Antibody variants against a DinI family protein

The target is a small bacterial protein of the DinI family. Its binding site spans helix and strand surfaces and their neighboring loops, mixing hydrophobic side chains with charged groups and exposed backbone.

Target sequence: MRIEIMLVKNQKTSQSVVDAFREEVDKRVIALFPNAVVQVRQGSYNKIEMPGVEVDEDRRRLNDLLQNVWADDSWLH

The starting antibody Fv: VH: EVQLVQSGAEVKKPGSSVKVSCKASGYTFTGYTMHWVRQAPGQGLEWIGEIVPRLGLTKYNQKFKDRATLTVDKSTSTAYMELSSLRSEDTAVYYCARMKFFITLGGMDVWGQGTLVTVSS VL: DIQMTQSPSSVSASVGDRVTITCKASQSVSSYLAWYQQKPGKSPKLLIYKANNRASGVPSRFSDSGSGTDFTLTISSLQPEDFATYFCQQYYSSPYTFGGGTKVEIK

Here is the predicted structure of the unmutated complex.
């Protein structure tokens, strides 16, 4: 199971923000899917891709989790 | 209940500016992208731009880049759209609309009620 | 900019009719296409996102098919509350762009 996240590259999205987001996502995703691999990188737009996640319910749970992590202010100092 | 409530209708003269507000409630404001879309009378929808409230990150339709300014006040969960150098063809209903941060997760799922801006001499 | 060409511009239909609306992008938008319903004097309402996902509370009579450049919204059995204008929108690439709209009118 692989979760690929892209965040828009710009001056206000520092590597420390990317790293903090990755760490929180890793923690929460591993709690649900212990063998999941999460990759976070910067690029042209904000998107999520989940190659090999074929169960619709798992995809929905991961989508909700990722939106909730982004919305949660606690990981961003 | 998730709501976007916009400021009231405005009548403006050519060459002036307008600032429309959009107050969000019922959800975590910084977790969603705010978009601005306009609709001239009897016409279709035109995207003006977006702002990411957490980061203050903006992206504009190039057509509006020199005249539109999107801002937020996180403390009041309010987004603002300012359009300067108004012309008669800027007469339209202006909408705010939220979208989940990641485009994979959907379109504009909550819209404000719209703000009519009329530009006339 | 990606142009969204919507057809027809209007359709007259009766309750119970099957209605199809097409949306064509000038270049691929993958599956990042949404459909909105708008009634006179009201703001748009999201019906479908990412091509084939119904928004919360949207009846199953609304469906989408297609990917890339060609998309179709289908209303399988038109209801009285479905008389409205429908817009497609790509959100694959900035600037986000809308189709010109399709007005569904009572016959």

All structures and binding effects described here are computed predictions, not laboratory measurements. Antibody residues are marked heavy or light and numbered sequentially along each chain; unmarked residues belong to the target. Each variant is built on and compared with the template, the best design so far.

If the antibody carried heavy R54→V, heavy L55→E and heavy L105→N, would it bind more strongly?

Result: No, predicted binding is far weaker. In the template, heavy R54 forms a salt bridge with D73, heavy L55 rests against W70, and heavy L105 meets I48 and N63. The variant cannot be placed reliably on the target. Losing a charge pair and two hydrophobic side chains could explain this, but their effects are not separated.

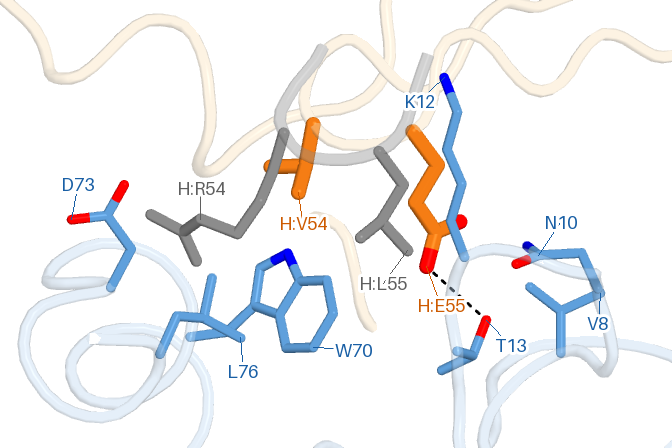
Heavy R54→V and heavy L55→E near K12, W70 and D73, with old side chains gray, new ones orange and target residues blue. Dashes in these pictures mark polar contacts in a single prediction; only those that persist from model to model count as bonds in the text.

Does heavy F101→I tend to improve or spoil binding?

Result: It is predicted to spoil it. This CDR-H3 ring lies against L7, N46 and W70, while its backbone hydrogen-bonds to Q67. The smaller, branched isoleucine probably fills that space poorly, though its modelled position is uncertain.

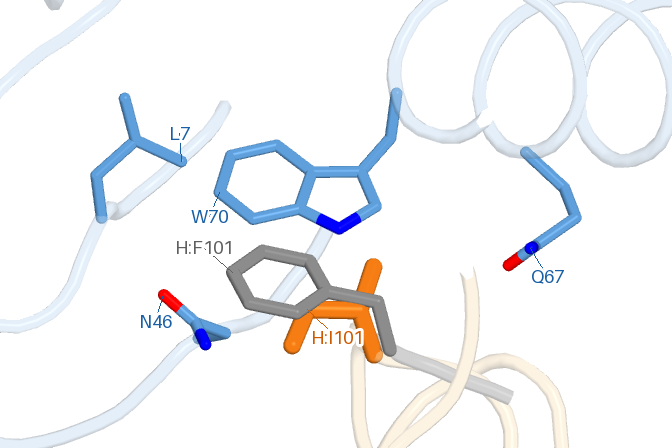
Heavy F101→I beside L7, N46, Q67 and W70.

True or false: would heavy F101→P impair recognition of the target?

Result: True, predicted recognition suffers. No dependable bound arrangement emerges. Proline removes the same ring and also constrains the backbone, so both replacements suggest a need for a broad aromatic side chain here.

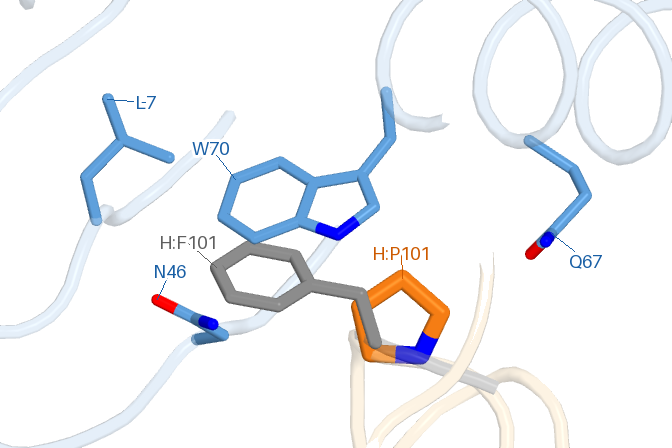
Heavy F101→P beside L7, N46, Q67 and W70.

How would heavy T28→V with heavy T104→F change the interaction?

Result: The pair is predicted to weaken it greatly. Heavy T28 touches A71, and heavy T104 hydrogen-bonds to the I48 backbone. Phenylalanine may be too bulky and nonpolar for that spot, but the new contacts are uncertain and neither substitution is tested alone.

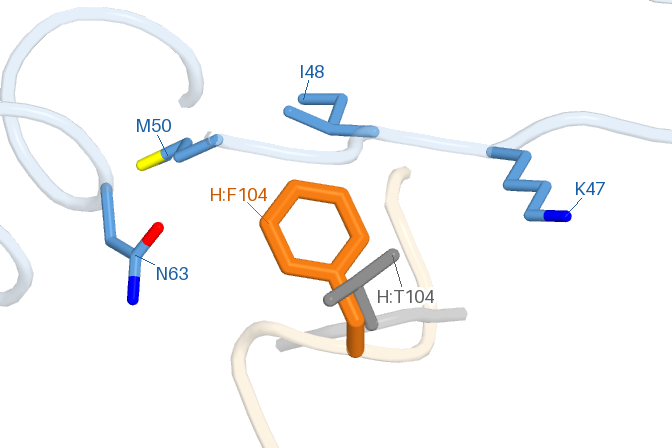
Heavy T104→F near K47, I48, M50 and N63.

Is binding preserved, improved or reduced following heavy G56→K?

Result: Predicted binding is roughly preserved, and the template stays. Both residues hydrogen-bond to K12 through their backbone, which may be why the added side chain matters little.

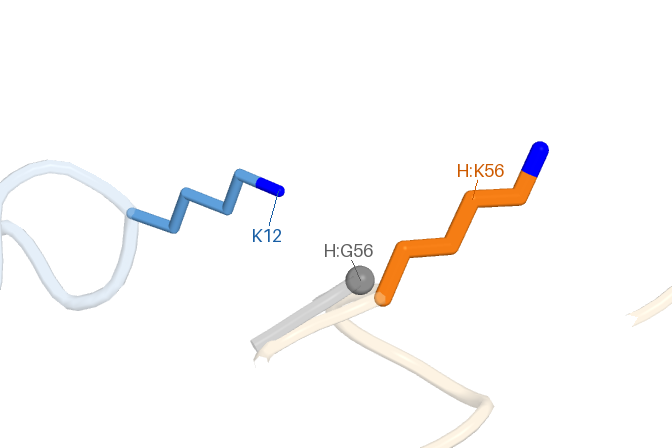
Heavy G56→K beside K12.

If the antibody carried heavy T30→S, would it bind more strongly?

Result: Yes, predicted binding strengthens, and this becomes the template. Serine keeps the hydrogen bond from CDR-H1 to D73, while heavy Y32 gains contact with Q67 and heavy F102 with W70. Dropping a methyl group may let the loops settle closer.

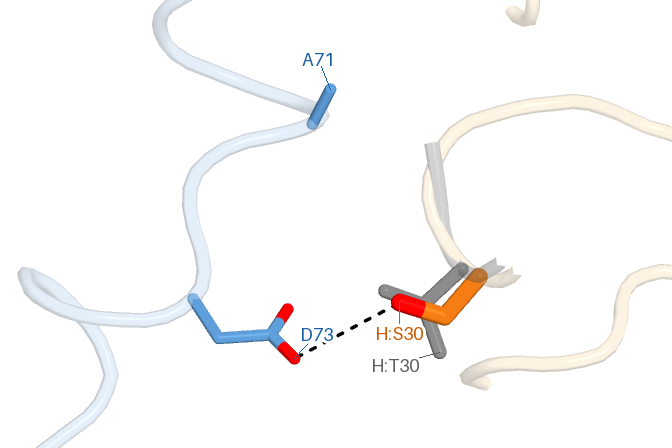
Heavy T30→S near A71 and D73.

Does heavy K100→T tend to improve or spoil binding?

Result: It spoils predicted binding severely. Either residue touches Q67, but heavy I103, further along CDR-H3, loses contact with Y45. Lysine may help shape the loop, although the contacts hardly explain so large a drop.

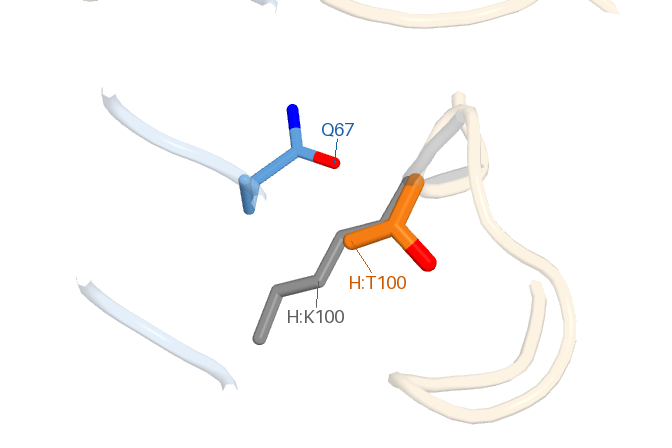
Heavy K100→T beside Q67.

True or false: would heavy R54→K impair recognition of the target?

Result: False, predicted recognition improves, and the lysine is carried forward. This CDR-H2 residue keeps the D73 salt bridge and the packing against W70 and L76, while its hydrogen bonds shift from the backbone of W70 and A71 to that of W70 and D72. Elsewhere, heavy L55 gains contact with W70 as heavy F102 loses it, heavy G56 bonds to K12, and light Y92 bonds to Y45. The compact charged tip may fit this acidic loop better.

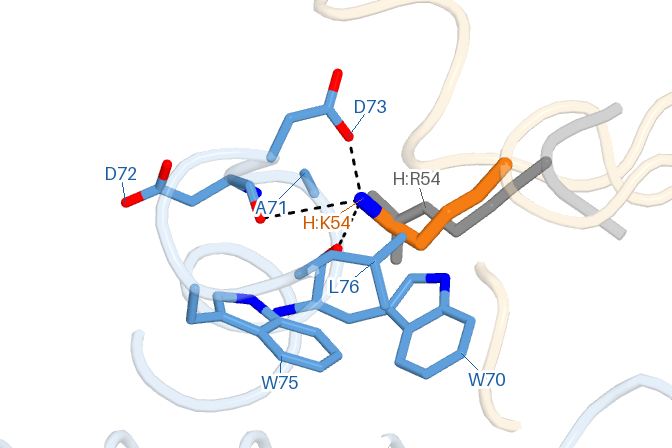
Heavy R54→K among W70, A71, D72, D73 and L76.

How would heavy T28→R with heavy L57→E change the interaction?

Result: The pair strengthens the modelled interaction and enters the template. Heavy R28 still touches A71 and adds a salt bridge to D72. Heavy E57 keeps the leucine's contacts with N10 and K12, and heavy L55 now reaches K12 and T13. Better charge matching is plausible, but neither substitution can take sole credit.

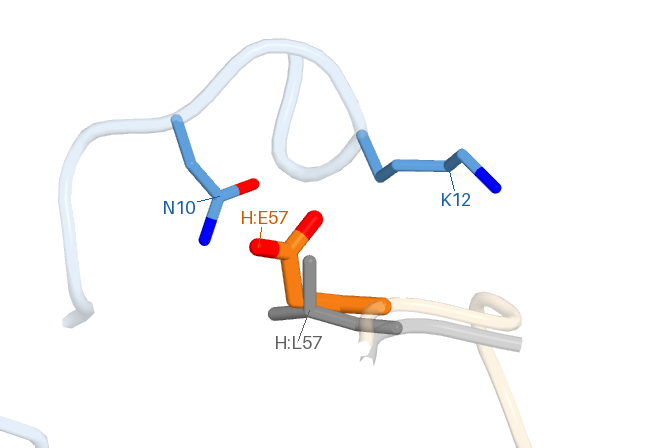
Heavy L57→E beside N10 and K12.

Is binding preserved, improved or reduced following heavy S30→T and heavy K100→D?

Result: Predicted binding is sharply reduced. Heavy T30 bonds to the A71 backbone instead of D73. Heavy D100 only grazes Q67, and heavy F101 loses its backbone bond to that residue, though heavy T104 gains contact with K47. The earlier single substitutions at these positions suggest that both changes could contribute.

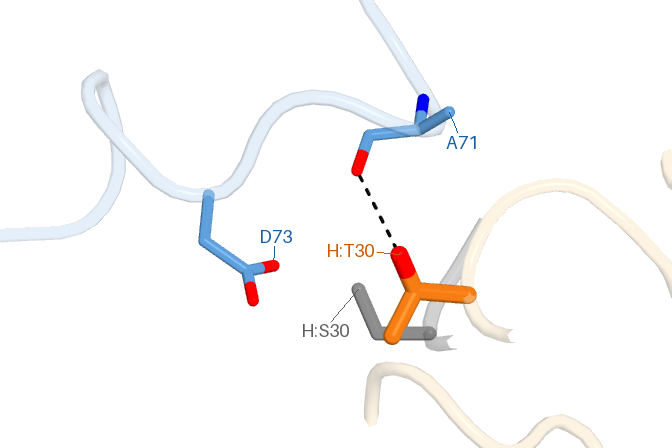
Heavy S30→T near A71 and D73.

If the antibody carried heavy L55→D and light Y32→H, would it bind more strongly?

Result: No, it is expected to bind far more weakly. Heavy L55 nestles against K12, T13 and W70, whereas aspartate merely brushes Q11 and K12. Light Y32 has only a faint contact with K47, and histidine makes no lasting one. Packing of heavy E57 against N10 and light Y92 against Y45 also disappears. Lost hydrophobic cover on W70 is a possible cause, though it is not isolated.

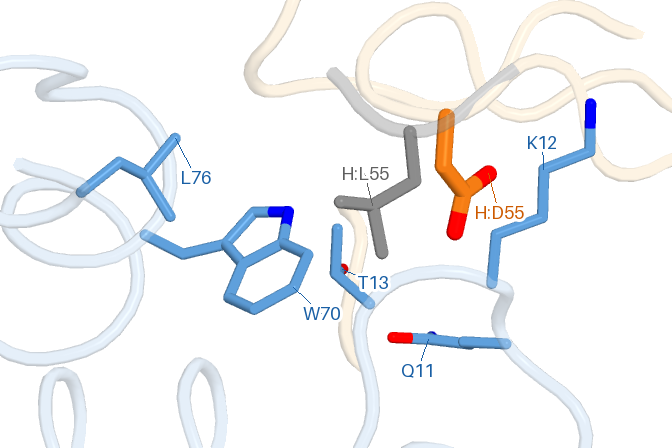
Heavy L55→D near Q11, K12, T13 and W70.

Does heavy E57→Q tend to improve or spoil binding?

Result: It seems to do neither in the prediction, so the template stays. Glutamine touches N10 and K12 just as glutamate does, suggesting that a negative charge is dispensable here.

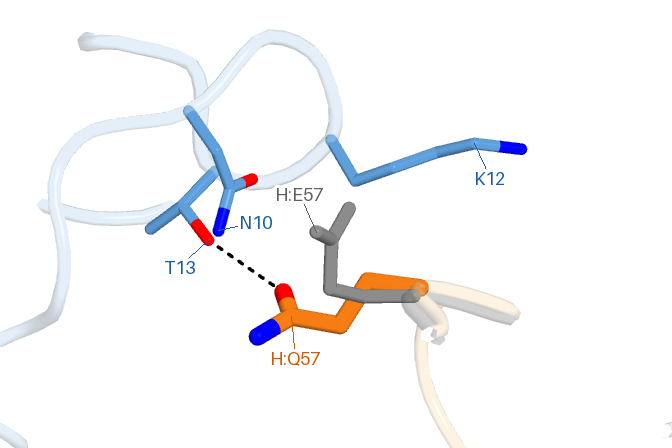
Heavy E57→Q near N10, K12 and T13.

True or false: would heavy V52→E, heavy E57→S and heavy T104→D together impair recognition?

Result: False, predicted recognition improves, and all three join the template. Heavy V52 has no consistent target contact, but heavy E52 lies against W70 and hydrogen-bonds to it. Heavy S57 keeps K12 and gives up N10, while heavy D104 retains the bond to the I48 backbone. Heavy L55 also gains V17, and heavy F102 gains L66 and Q67. The new W70 bond may help, but the improvement belongs to the set.

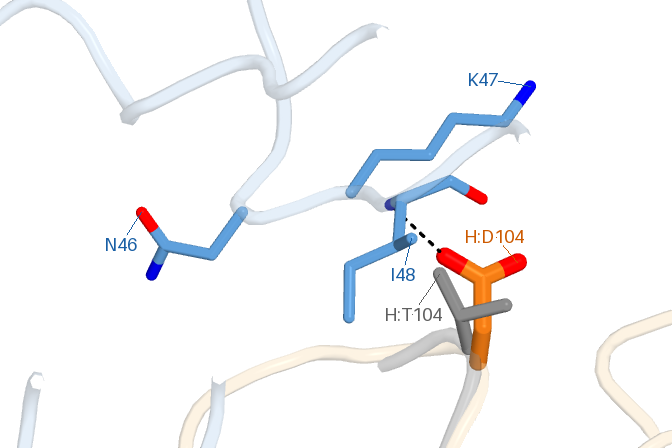
Heavy T104→D beside N46, K47 and I48.

How would heavy K54→Y change the interaction?

Result: It would greatly weaken the modelled interaction. Tyrosine touches D73 and L76 but lacks the lysine's salt bridge and its bonds to the W70 and D72 backbone. Heavy S30 and heavy E52 also lose their hydrogen bonds, and heavy L55 loses V17, although heavy G56 regains its bond to K12. A positive charge here appears to anchor a wider network.

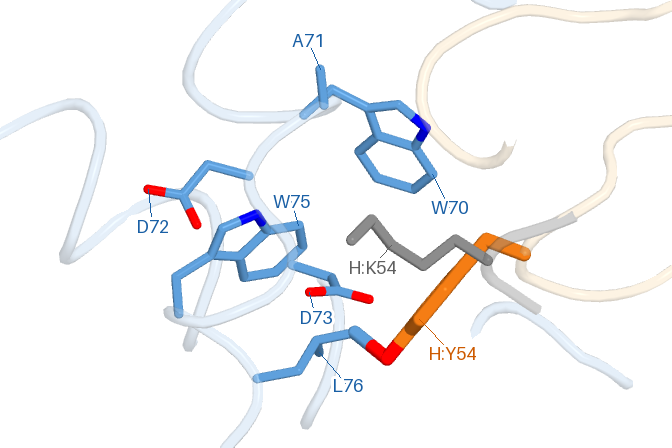
Heavy K54→Y among W70, D72, D73, W75 and L76.

Is binding preserved, improved or reduced following heavy S57→I?

Result: Computed binding is about the same, and serine stays. Isoleucine adds N10 to the existing K12 contact, and heavy G56 bonds to K12, without evident benefit. This position seems tolerant.

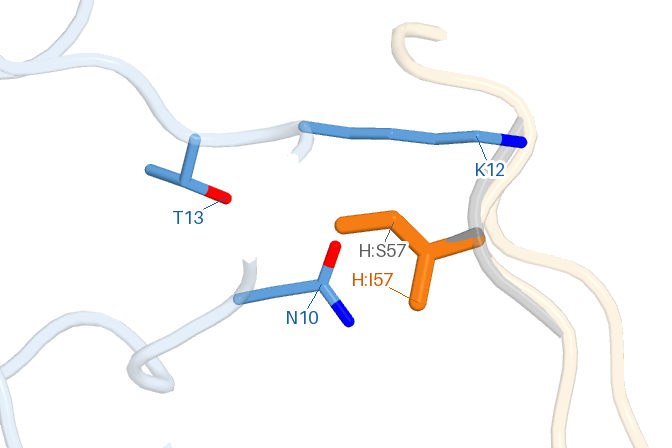
Heavy S57→I near N10, K12 and T13.

If the antibody carried heavy L55→F, heavy I103→P and heavy D104→T, would it bind more strongly?

Result: No, predicted binding is far weaker. Heavy F55 keeps most of the leucine's partners and reaches L76, but heavy E52 loses its bond to W70. Heavy I103 pairs backbone to backbone with N46 and touches Y45 and K47, whereas proline only rests against N46. Heavy T104 scarcely reaches I48. Proline has no backbone NH and may disrupt the pairing with this strand, though the three effects cannot be separated.

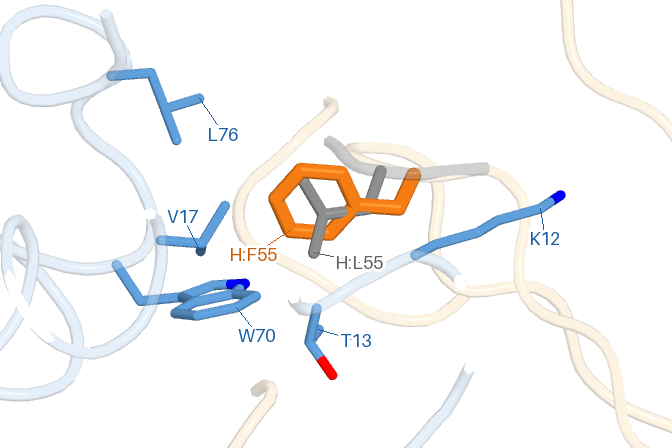
Heavy L55→F among K12, T13, V17, W70 and L76.

The best design overall carries heavy T28→R, heavy T30→S, heavy V52→E, heavy R54→K, heavy L57→S and heavy T104→D. It is predicted to bind far better than the start, with a confidently modelled interface.

Its sequence: VH: EVQLVQSGAEVKKPGSSVKVSCKASGYRFSGYTMHWVRQAPGQGLEWIGEIEPKLGSTKYNQKFKDRATLTVDKSTSTAYMELSSLRSEDTAVYYCARMKFFIDLGGMDVWGQGTLVTVSS VL: DIQMTQSPSSVSASVGDRVTITCKASQSVSSYLAWYQQKPGKSPKLLIYKANNRASGVPSRFSDSGSGTDFTLTISSLQPEDFATYFCQQYYSSPYTFGGGTKVEIK

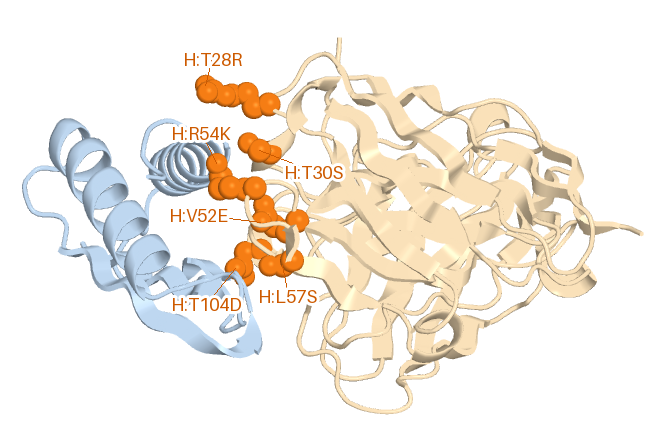
The final complex, with the target pale blue, the antibody pale orange and side chains that differ from the start as orange spheres.

Against this target, the predictions favor a largely hydrophobic CDR-H3. Aromatic heavy F101 meets L7 and W70, heavy F102 reaches I5, F21 and L66, and heavy L105 covers I48. Heavy I103 and a small polar residue such as heavy D104 supply hydrogen bonds to the target backbone, while heavy K100 beside Q67 is preferred to shorter replacements.

Around W70 and the acidic loop, the predictions favor positively charged heavy K54, the small hydroxyl side chain of heavy S30 and hydrophobic heavy L55. Heavy R28, heavy E52 and heavy D104 are supported only in combinations, and heavy positions 56 and 57 allow variety. The predictions argue against removing the ring at heavy 101 or the long, positive side chains at heavy 54 and heavy 100. Less directly, they discourage an acid at heavy 55, proline at heavy 103 and a bulky ring at heavy 104.